# Shaping a nanobody against a DUF4345 protein

The target was a DUF4345 domain-containing protein from Actinomycetes: MRASTVARLQGVFNIVGGLWPLVHMRSFESVLGPKTDRWLVYTVAGLMVSIGGSQLSAASQETTARHARFVGAGAASTFAAIDVIYVMRRRISRMYLLDALMEAGWLAAWAVSARRSIR

The starting binder was a nanobody of 122 residues: QVQLQESGGGSVQAGGSLKLSCAASGRTSSIFRFGWFRQAPGQDREFVATIISAFDTDYADSVKGRFTISRDNAKNTGYLQMNSLKPEDTAVYYCAADNNGDPGSPDDFAYWGQGTQVTVSS

Co-folded model of the target and the binder:
């Protein structure tokens, strides 16, 4: 996949995921479990939208899209690690493993993109 | 601190249905998990069901397909719909809950109710 494609697709993913609890917290909690500190959920969601927006802005050209790789891989690795660790510690719903799989997909997509760009 | 109050227990004939409720009060802003346990006279307390969300539930094998656990987050209330009741289901049913961040296994809940009697006659 090209870096611009990965940045665009992950950017949309992050925006949609972030907008979910910002727009309708009740449905978010109904699927992923109730949250003690909703203000932290809102904070993370706002940051997800910001990251996704930056990725979409960078996706217009291949050179700028490569700069989105670090933040994209960093966000994906952070979410995947947190999902696995805290599902294992029984602190969040097992439904978060679905996110962990999707985040691993973004890491793989960035890895494939990087291999194409080494020339 | 969280207080749990069970309701909906009673007597019913075999094959009947009951719905138990567990109302949480006190520091209830986010009960992470509800659970139901039961204890027949002379027996150890037995796991029945737990719920985090509509998509994250667990049931004891003896009740799968007959009991349904649910919750209403707005009311901080857990429910146990018990269908096709059998005399073997006769027990005191206890509601349990924990807060986000409480340590422990699936069987270690921080808060417990006083129990409600369910009696199933043949």
């Amino acid at each position: 996949m090209r870096a611009s494609t990965v940045a665009r697709l992950q950017g949309v993913f992050n925006i949609v995921g972030g907008l979910w609890p910002l727009v309708h917290m009740r449905s978010f909690e109904s699927v992923l479990g109730p949250k003690t500190d909703r203000w932290l959920v809102y904070t993370v969601a706002g940051l997800m939208v910001s990251i996704g927006g930056s990725q979409l802005s960078a996706a217009s050209q291949e050179t700028t899209a490569r700069h989105a790789r670090f933040v994209g891989a960093g966000a994906a690795s952070t979410f995947a690690a947190i999902d696995v660790i805290y599902v294992m510690r029984r602190r969040i719903s097992r439904m978060y493993l679905l996110d962990a799989l999707m985040e691993a997909g973004w890491l793989a997509a960035w890895a494939v993109s990087a291999r194409r760009s080494i020339r | 601190q969280v207080q749990l109050q069970e309701s909906g227990g009673g007597s019913v004939q075999a094959g009947g249905s009951l719905k138990l409720s567990c109302a949480a009060s006190g520091r209830t802003s986010s009960i992470f998990r509800f659970g139901w346990f039961r204890q027949a006279p002379g027996q150890d307390r037995e796991f029945v069901a737990t719920i985090i969300s509509a998509f994250d539930t667990d049931y004891a094998d003896s009740v799968k397909g007959r009991f349904t656990i649910s919750r209403d987050n707005a009311k901080n209330t857990g429910y146990l719909q018990m269908n096709s009741l059998k005399p073997e289901d006769t027990a005191v049913y206890y509601c349990a809950a924990d807060n986000n961040g409480d340590p422990g296994s699936p069987d270690d809940f921080a808060y417990w109710g006083q129990g409600t009697q369910v009696t199933v006659s043949s």

The site comprised two stretches of the target, each part helix and part loop. One, from Glu29 to Thr36, included the nonpolar Val31 and Pro34. The other, from Tyr86 to Met95, was rich in arginine. Numbering is sequential along each chain and follows no antibody scheme.

All structures and binding outcomes here were computed rather than measured. Each variant was made from, and compared with, the best design so far, called the reference.

## CDR1 and CDR2 across the site

The first variant changed binder Phe32 to Leu, Ser53 to Asp and Asp58 to Leu. Phe32 had rested against target Arg91 and Ile92, Ser53 had hydrogen-bonded to the backbone of target Val31, and Asp58 had formed a salt bridge with target Arg94. One would expect this variant to bind far more weakly than the reference. It could not be placed reliably on the target, and the lost ring, new charge and lost salt bridge were all possible causes.

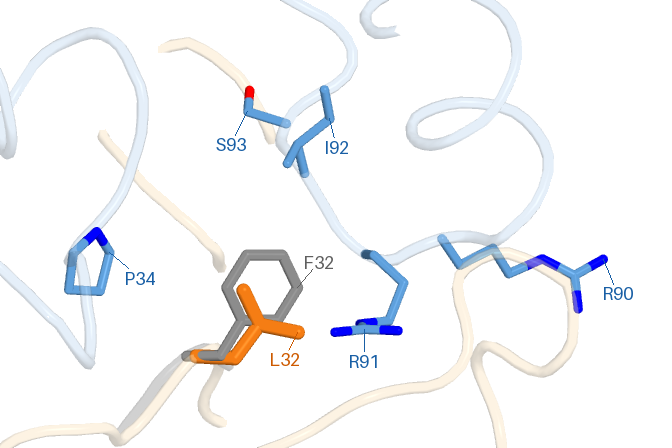
Binder Phe32 (gray) to Leu (orange), with the variant overlaid on the earlier pose, beside target Pro34, Arg91 and Ile92 (blue). Only one of the repeated predictions is pictured each time, with dashes for its possible hydrogen bonds; the text counts only contacts that most of the models share.

Next, binder Ile52 went to Val, Phe55 to Arg and Ser105 to Ala. Ile52 had leaned on target Ser93 and Phe55 on target Val31 and Met95, while Ser105 had grazed target Arg90. Set against the reference, the variant had inferior predicted binding. No dependable arrangement emerged. Arginine plausibly suited a nonpolar patch near other arginines poorly, but its effect was not isolated.

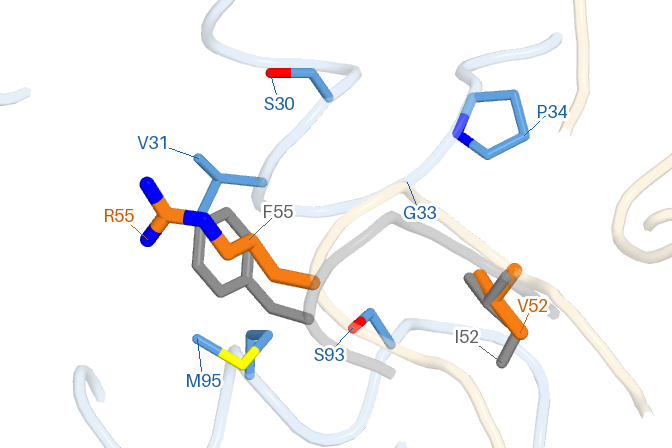
Binder Phe55 to Arg and Ile52 to Val, with target Val31, Ser93 and Met95.

Another variant combined binder Phe32 to Tyr, Ile52 to Leu and Gly101 to Ser. The original residues had lain, respectively, against target Arg91 and Ile92, against target Ser93, and just within reach of target Arg91. When the changes were evaluated, the prediction was unfavorable. The modelled complex was too uncertain to show whether an added hydroxyl or the altered branching was responsible.

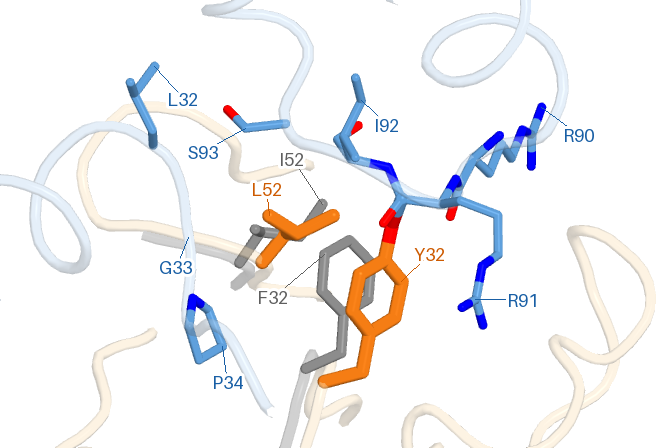
Binder Phe32 to Tyr and Ile52 to Leu, near target Pro34, Arg91, Ile92 and Ser93.

## Around the target's Arg90 loop

Binder Gly104, which had only brushed target Arg90, was changed to Tyr. This variant was expected to bind about as tightly as the reference, so it was not kept. The tyrosine lay against target Arg90, and their backbones shared a hydrogen bond, but binder Ser30 lost its hold on target Thr36. Gain and loss may have balanced in this setting.

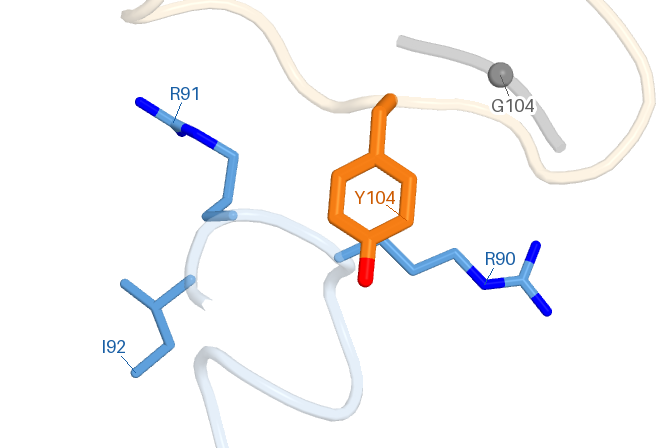
Binder Gly104 to Tyr, with the old binder overlaid on the new pose, beside target Arg90, Arg91 and Ile92.

Binder Phe32 to Leu then returned alone, removing the ring that sat against target Arg91 and Ile92. Its computed binding fell below that of the reference, and the model offered no trustworthy placement. Since leucine is also hydrophobic, the position probably needed the size or flat face of phenylalanine. The drop was smaller than in the first variant, suggesting that the accompanying changes there had added harm.

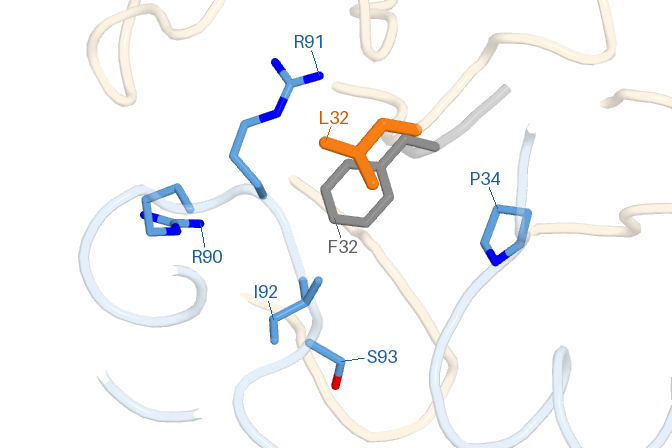
Binder Phe32 to Leu, among target Pro34, Arg91, Ile92 and Ser93.

## Along target Val31 to Thr36 and the nearby arginines

Binder Thr57 to Trp, Asn100 to Asp and Ser105 to Asp came together. Asn100 had rested on target Thr36, whereas Thr57 and Ser105 had only skimmed target Arg94 and Arg90, respectively. The predicted effect on binding was neutral, and the reference stayed. Binder Trp57 hydrogen-bonded to target Arg94 through its backbone, binder Asp100 sat loosely by target Pro34 to Thr36 and Arg91, and binder Asp105 had no lasting partner. Neither acid formed a salt bridge, perhaps explaining why extra negative charge brought no evident benefit.

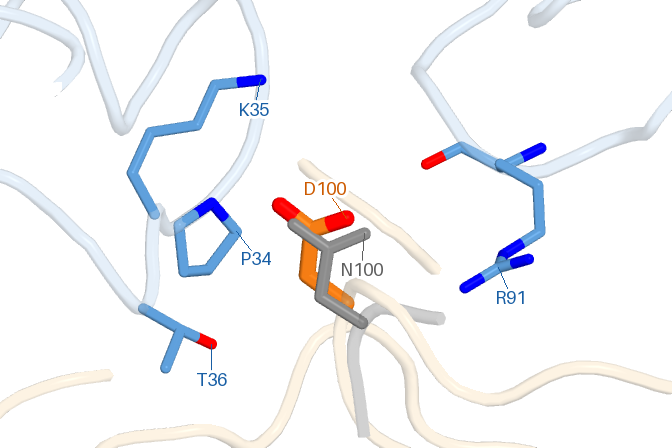
Binder Asn100 to Asp, with target Pro34, Lys35, Thr36 and Arg91.

The following variant changed binder Ser30 to Leu, Ser53 to Ala and Pro103 to Tyr. Ser30 had touched and hydrogen-bonded to target Thr36, Ser53 had bonded to the backbone of target Val31, and Pro103 had made no consistent contact. One would expect this variant to bind far more tightly, and it became the reference.

Binder Leu30 now spread along target Pro34, Lys35 and Thr36, and binder Tyr103 reached target Arg90. Binder Ala53 sat lightly against target Ser30 to Gly33 and Ser93. Nearby, binder Ala54 gained a backbone-to-backbone hydrogen bond with target Ser30, while binder Phe55 slipped off target Val31. Broader packing and a closer backbone fit probably outweighed the lost serine bonds, although no single change could be credited.

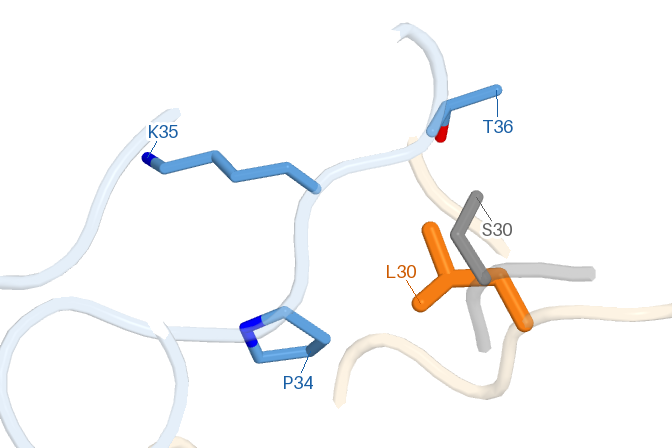
Binder Ser30 to Leu, beside target Pro34, Lys35 and Thr36.

On this background, binder Ala53 went back to Ser, Ala54 to Ile and Asn100 to Gly. Ala53 had made light contacts around target Val31, Ala54 had held the backbone of target Ser30, and Asn100 had grazed target Thr36 and Arg91. Compared with the reference, modelled binding was inferior. Yet binder Ser53 regained its hydrogen bond, and binder Ser53, Ile54 and Phe55 all met target Val31. Elsewhere, binder Leu30 left target Thr36 and binder Arg33 came close to target Arg90, so like-charge repulsion may have helped outweigh the local gains.

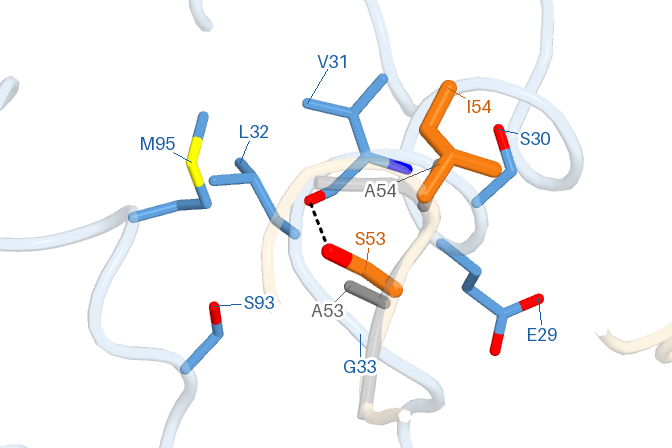
Binder Ala53 to Ser and Ala54 to Ile, near target Ser30, Val31, Leu32 and Met95.

Binder Leu30 to Lys, Phe55 to Trp and Ser105 to Gln followed. Leu30 had covered target Pro34 to Thr36, Phe55 had lain on target Met95, and Ser105 had scarcely reached target Arg90. The computed verdict was strongly unfavorable, with no credible binding geometry. A positive charge beside target Lys35 or an oversized ring beside target Met95 could have been responsible.

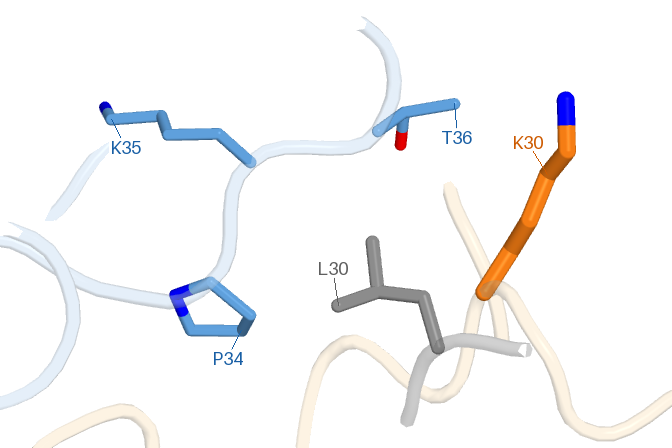
Binder Leu30 to Lys, with target Pro34, Lys35 and Thr36.

Binder Asn100 to Gly was then tried alone, deleting a side chain in faint contact with target Thr36 and Arg91. Binding was expected to be about as tight as before, and the reference kept asparagine. The glycine merely brushed target Arg90. This side chain apparently contributed little here, which pointed to binder position 53 or 54 as the trouble in the earlier combination.

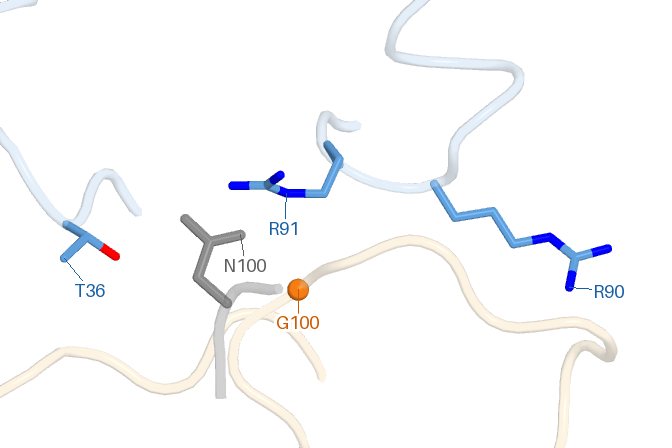
Binder Asn100 to Gly, near target Thr36, Arg90 and Arg91.

## CDR2 between target Val31 and Arg94

Binder Ala53, lightly enclosed by target Ser30 to Gly33 and Ser93, was changed to Gln. Set against the reference, its predicted binding was far inferior. The complex could not be modelled with confidence, but lack of room was a reasonable inference. That would also fit the poorer showing of the combinations that introduced Asp or restored Ser here.

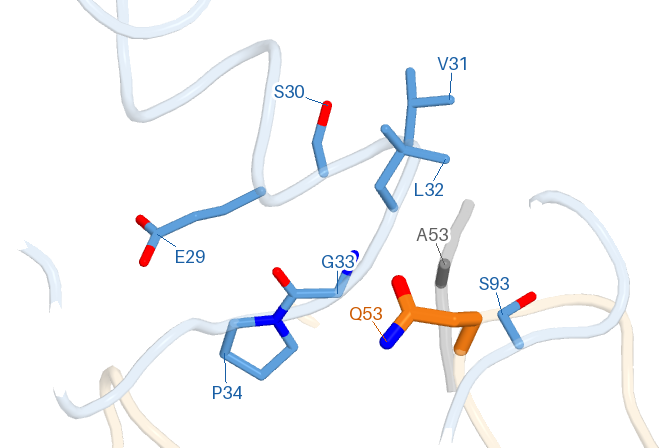
Binder Ala53 to Gln, among target Ser30, Val31, Leu32, Gly33 and Ser93.

Binder Asp58 to Gln replaced a salt-bridge partner of target Arg94 with a longer, neutral amide. The model's call on binding was unfavorable. The glutamine found no stable partner, and new packing between binder Asp102 and target Arg91 evidently did not compensate. The negative charge was probably what made this position useful.

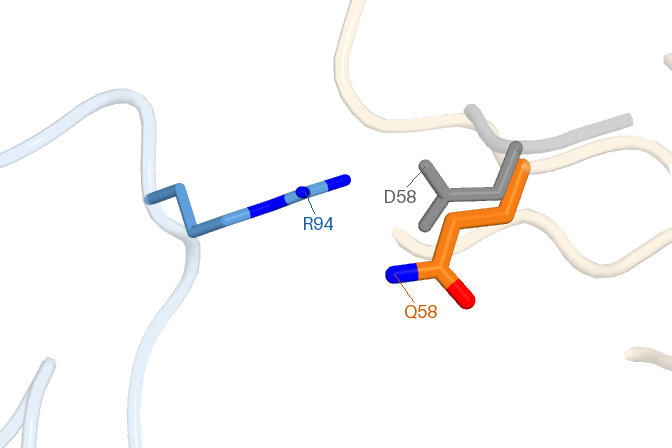
Binder Asp58 to Gln, with target Arg94.

Binder Asp56 was changed to His. The aspartate had hydrogen-bonded to target Ser93 and the backbone of target Arg94, while also lying against that arginine and forming a salt bridge with it. One would expect far weaker binding from this variant than from the reference. Its placement was unresolved, but a bulkier, mostly neutral ring was unlikely to reproduce a network built around a compact carboxylate.

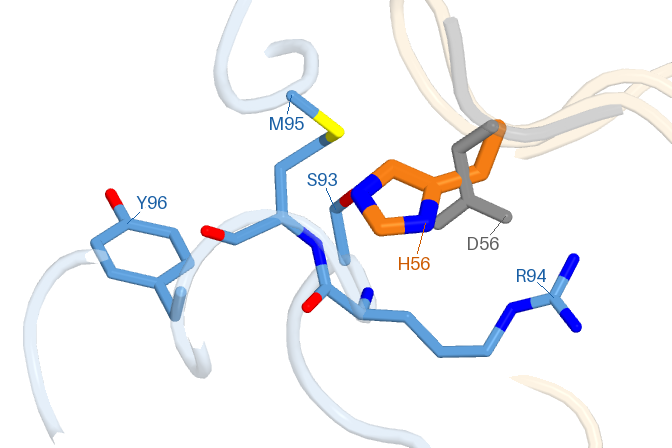
Binder Asp56 to His, with the variant overlaid on the earlier pose, beside target Ser93, Arg94, Met95 and Tyr96.

## Backbone contacts at target Arg90 and Ser30

Binder Gly104 to Tyr was revisited, now in a reference where the glycine's backbone hydrogen-bonded to target Arg90. In this comparison, predicted binding was superior, and the variant became the reference. As before, the tyrosine lay against target Arg90 with their backbones bonded. Binder Tyr103 also gained packing with target Arg91, and binder Asn100 settled on target Thr36 as binder Leu30 left it. The same change had been neutral in the starting design, so its value apparently depended on context, possibly the adjacent tyrosine.

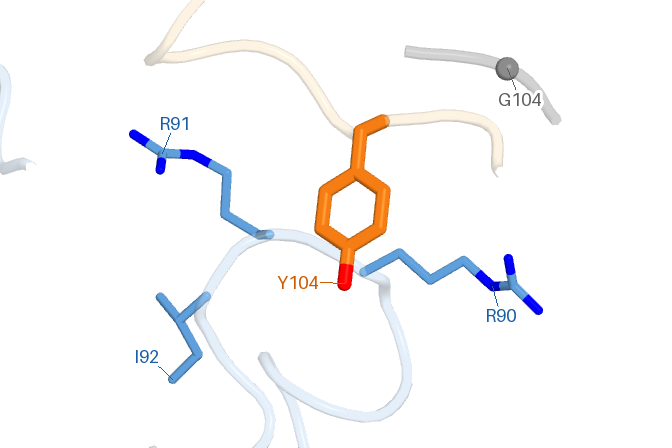
Binder Gly104 to Tyr, with the old binder superimposed on the new pose, near target Arg90, Arg91 and Ile92.

Binder Ala54, whose backbone bonded to that of target Ser30, was changed to Ile alone. The predicted effect on binding was favorable, and the change was kept. Isoleucine preserved the bond and added contact with target Val31, a nonpolar pairing that probably helped. Farther away, binder Asn100 met target Pro34, and the backbone of binder Gly101 bonded to target Thr36. This made binder Ser53 the likelier liability in the earlier combination containing Ile54, although the backgrounds differed.

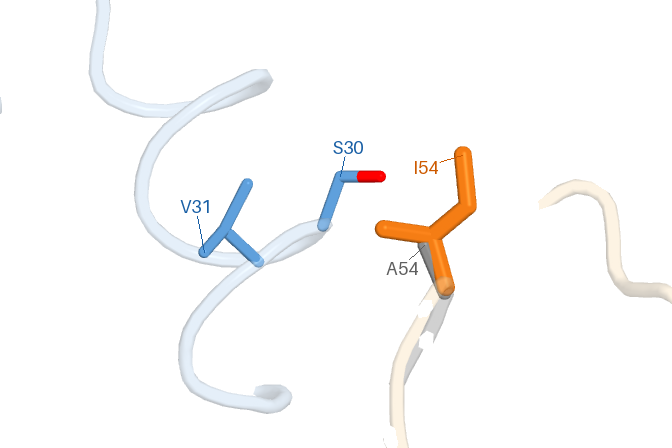
Binder Ala54 to Ile, beside target Ser30 and Val31.

## The whole interface

The best design carried Ser30 to Leu, Ser53 to Ala, Ala54 to Ile, Pro103 to Tyr and Gly104 to Tyr. Its interface was modelled confidently, and its predicted binding was far better than at the start.

Its sequence was: QVQLQESGGGSVQAGGSLKLSCAASGRTSLIFRFGWFRQAPGQDREFVATIIAIFDTDYADSVKGRFTISRDNAKNTGYLQMNSLKPEDTAVYYCAADNNGDYYSPDDFAYWGQGTQVTVSS

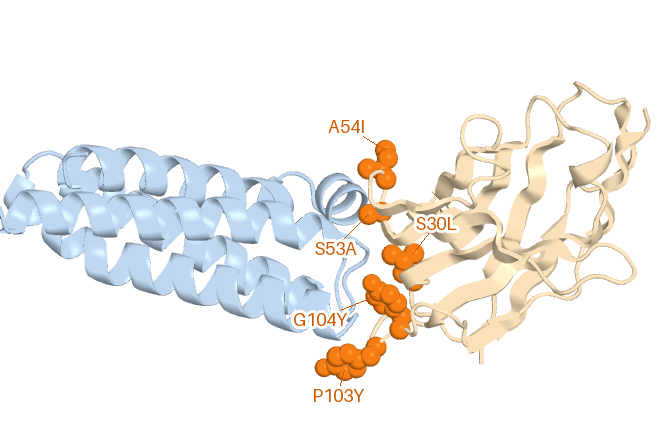
The final complex, with the target pale blue, the binder pale orange and the changed side chains as orange spheres.

The predictions favored a binder with aspartates at 56 and 58 to hold target Arg94, and phenylalanine at 32 against target Pro34 and Ile92. They preferred a very small side chain at binder position 53, beside a branched nonpolar one at 54 reaching target Val31. Tyrosines at binder 103 and 104 suited the arginine-rich stretch, the former ending up against target Tyr86, Arg89 and Arg91 and the latter against target Arg90. Binder Leu30, Ile52 and Phe55 supplied packing on target Pro34, Ser93 and Met95, respectively, though these positions, like 103, were never tested alone.

The predictions argued against replacing the binder's ring at 32 with leucine, crowding position 53, or giving up either aspartate facing target Arg94. More tentatively, they disfavored positive charge at binder positions 30 and 55.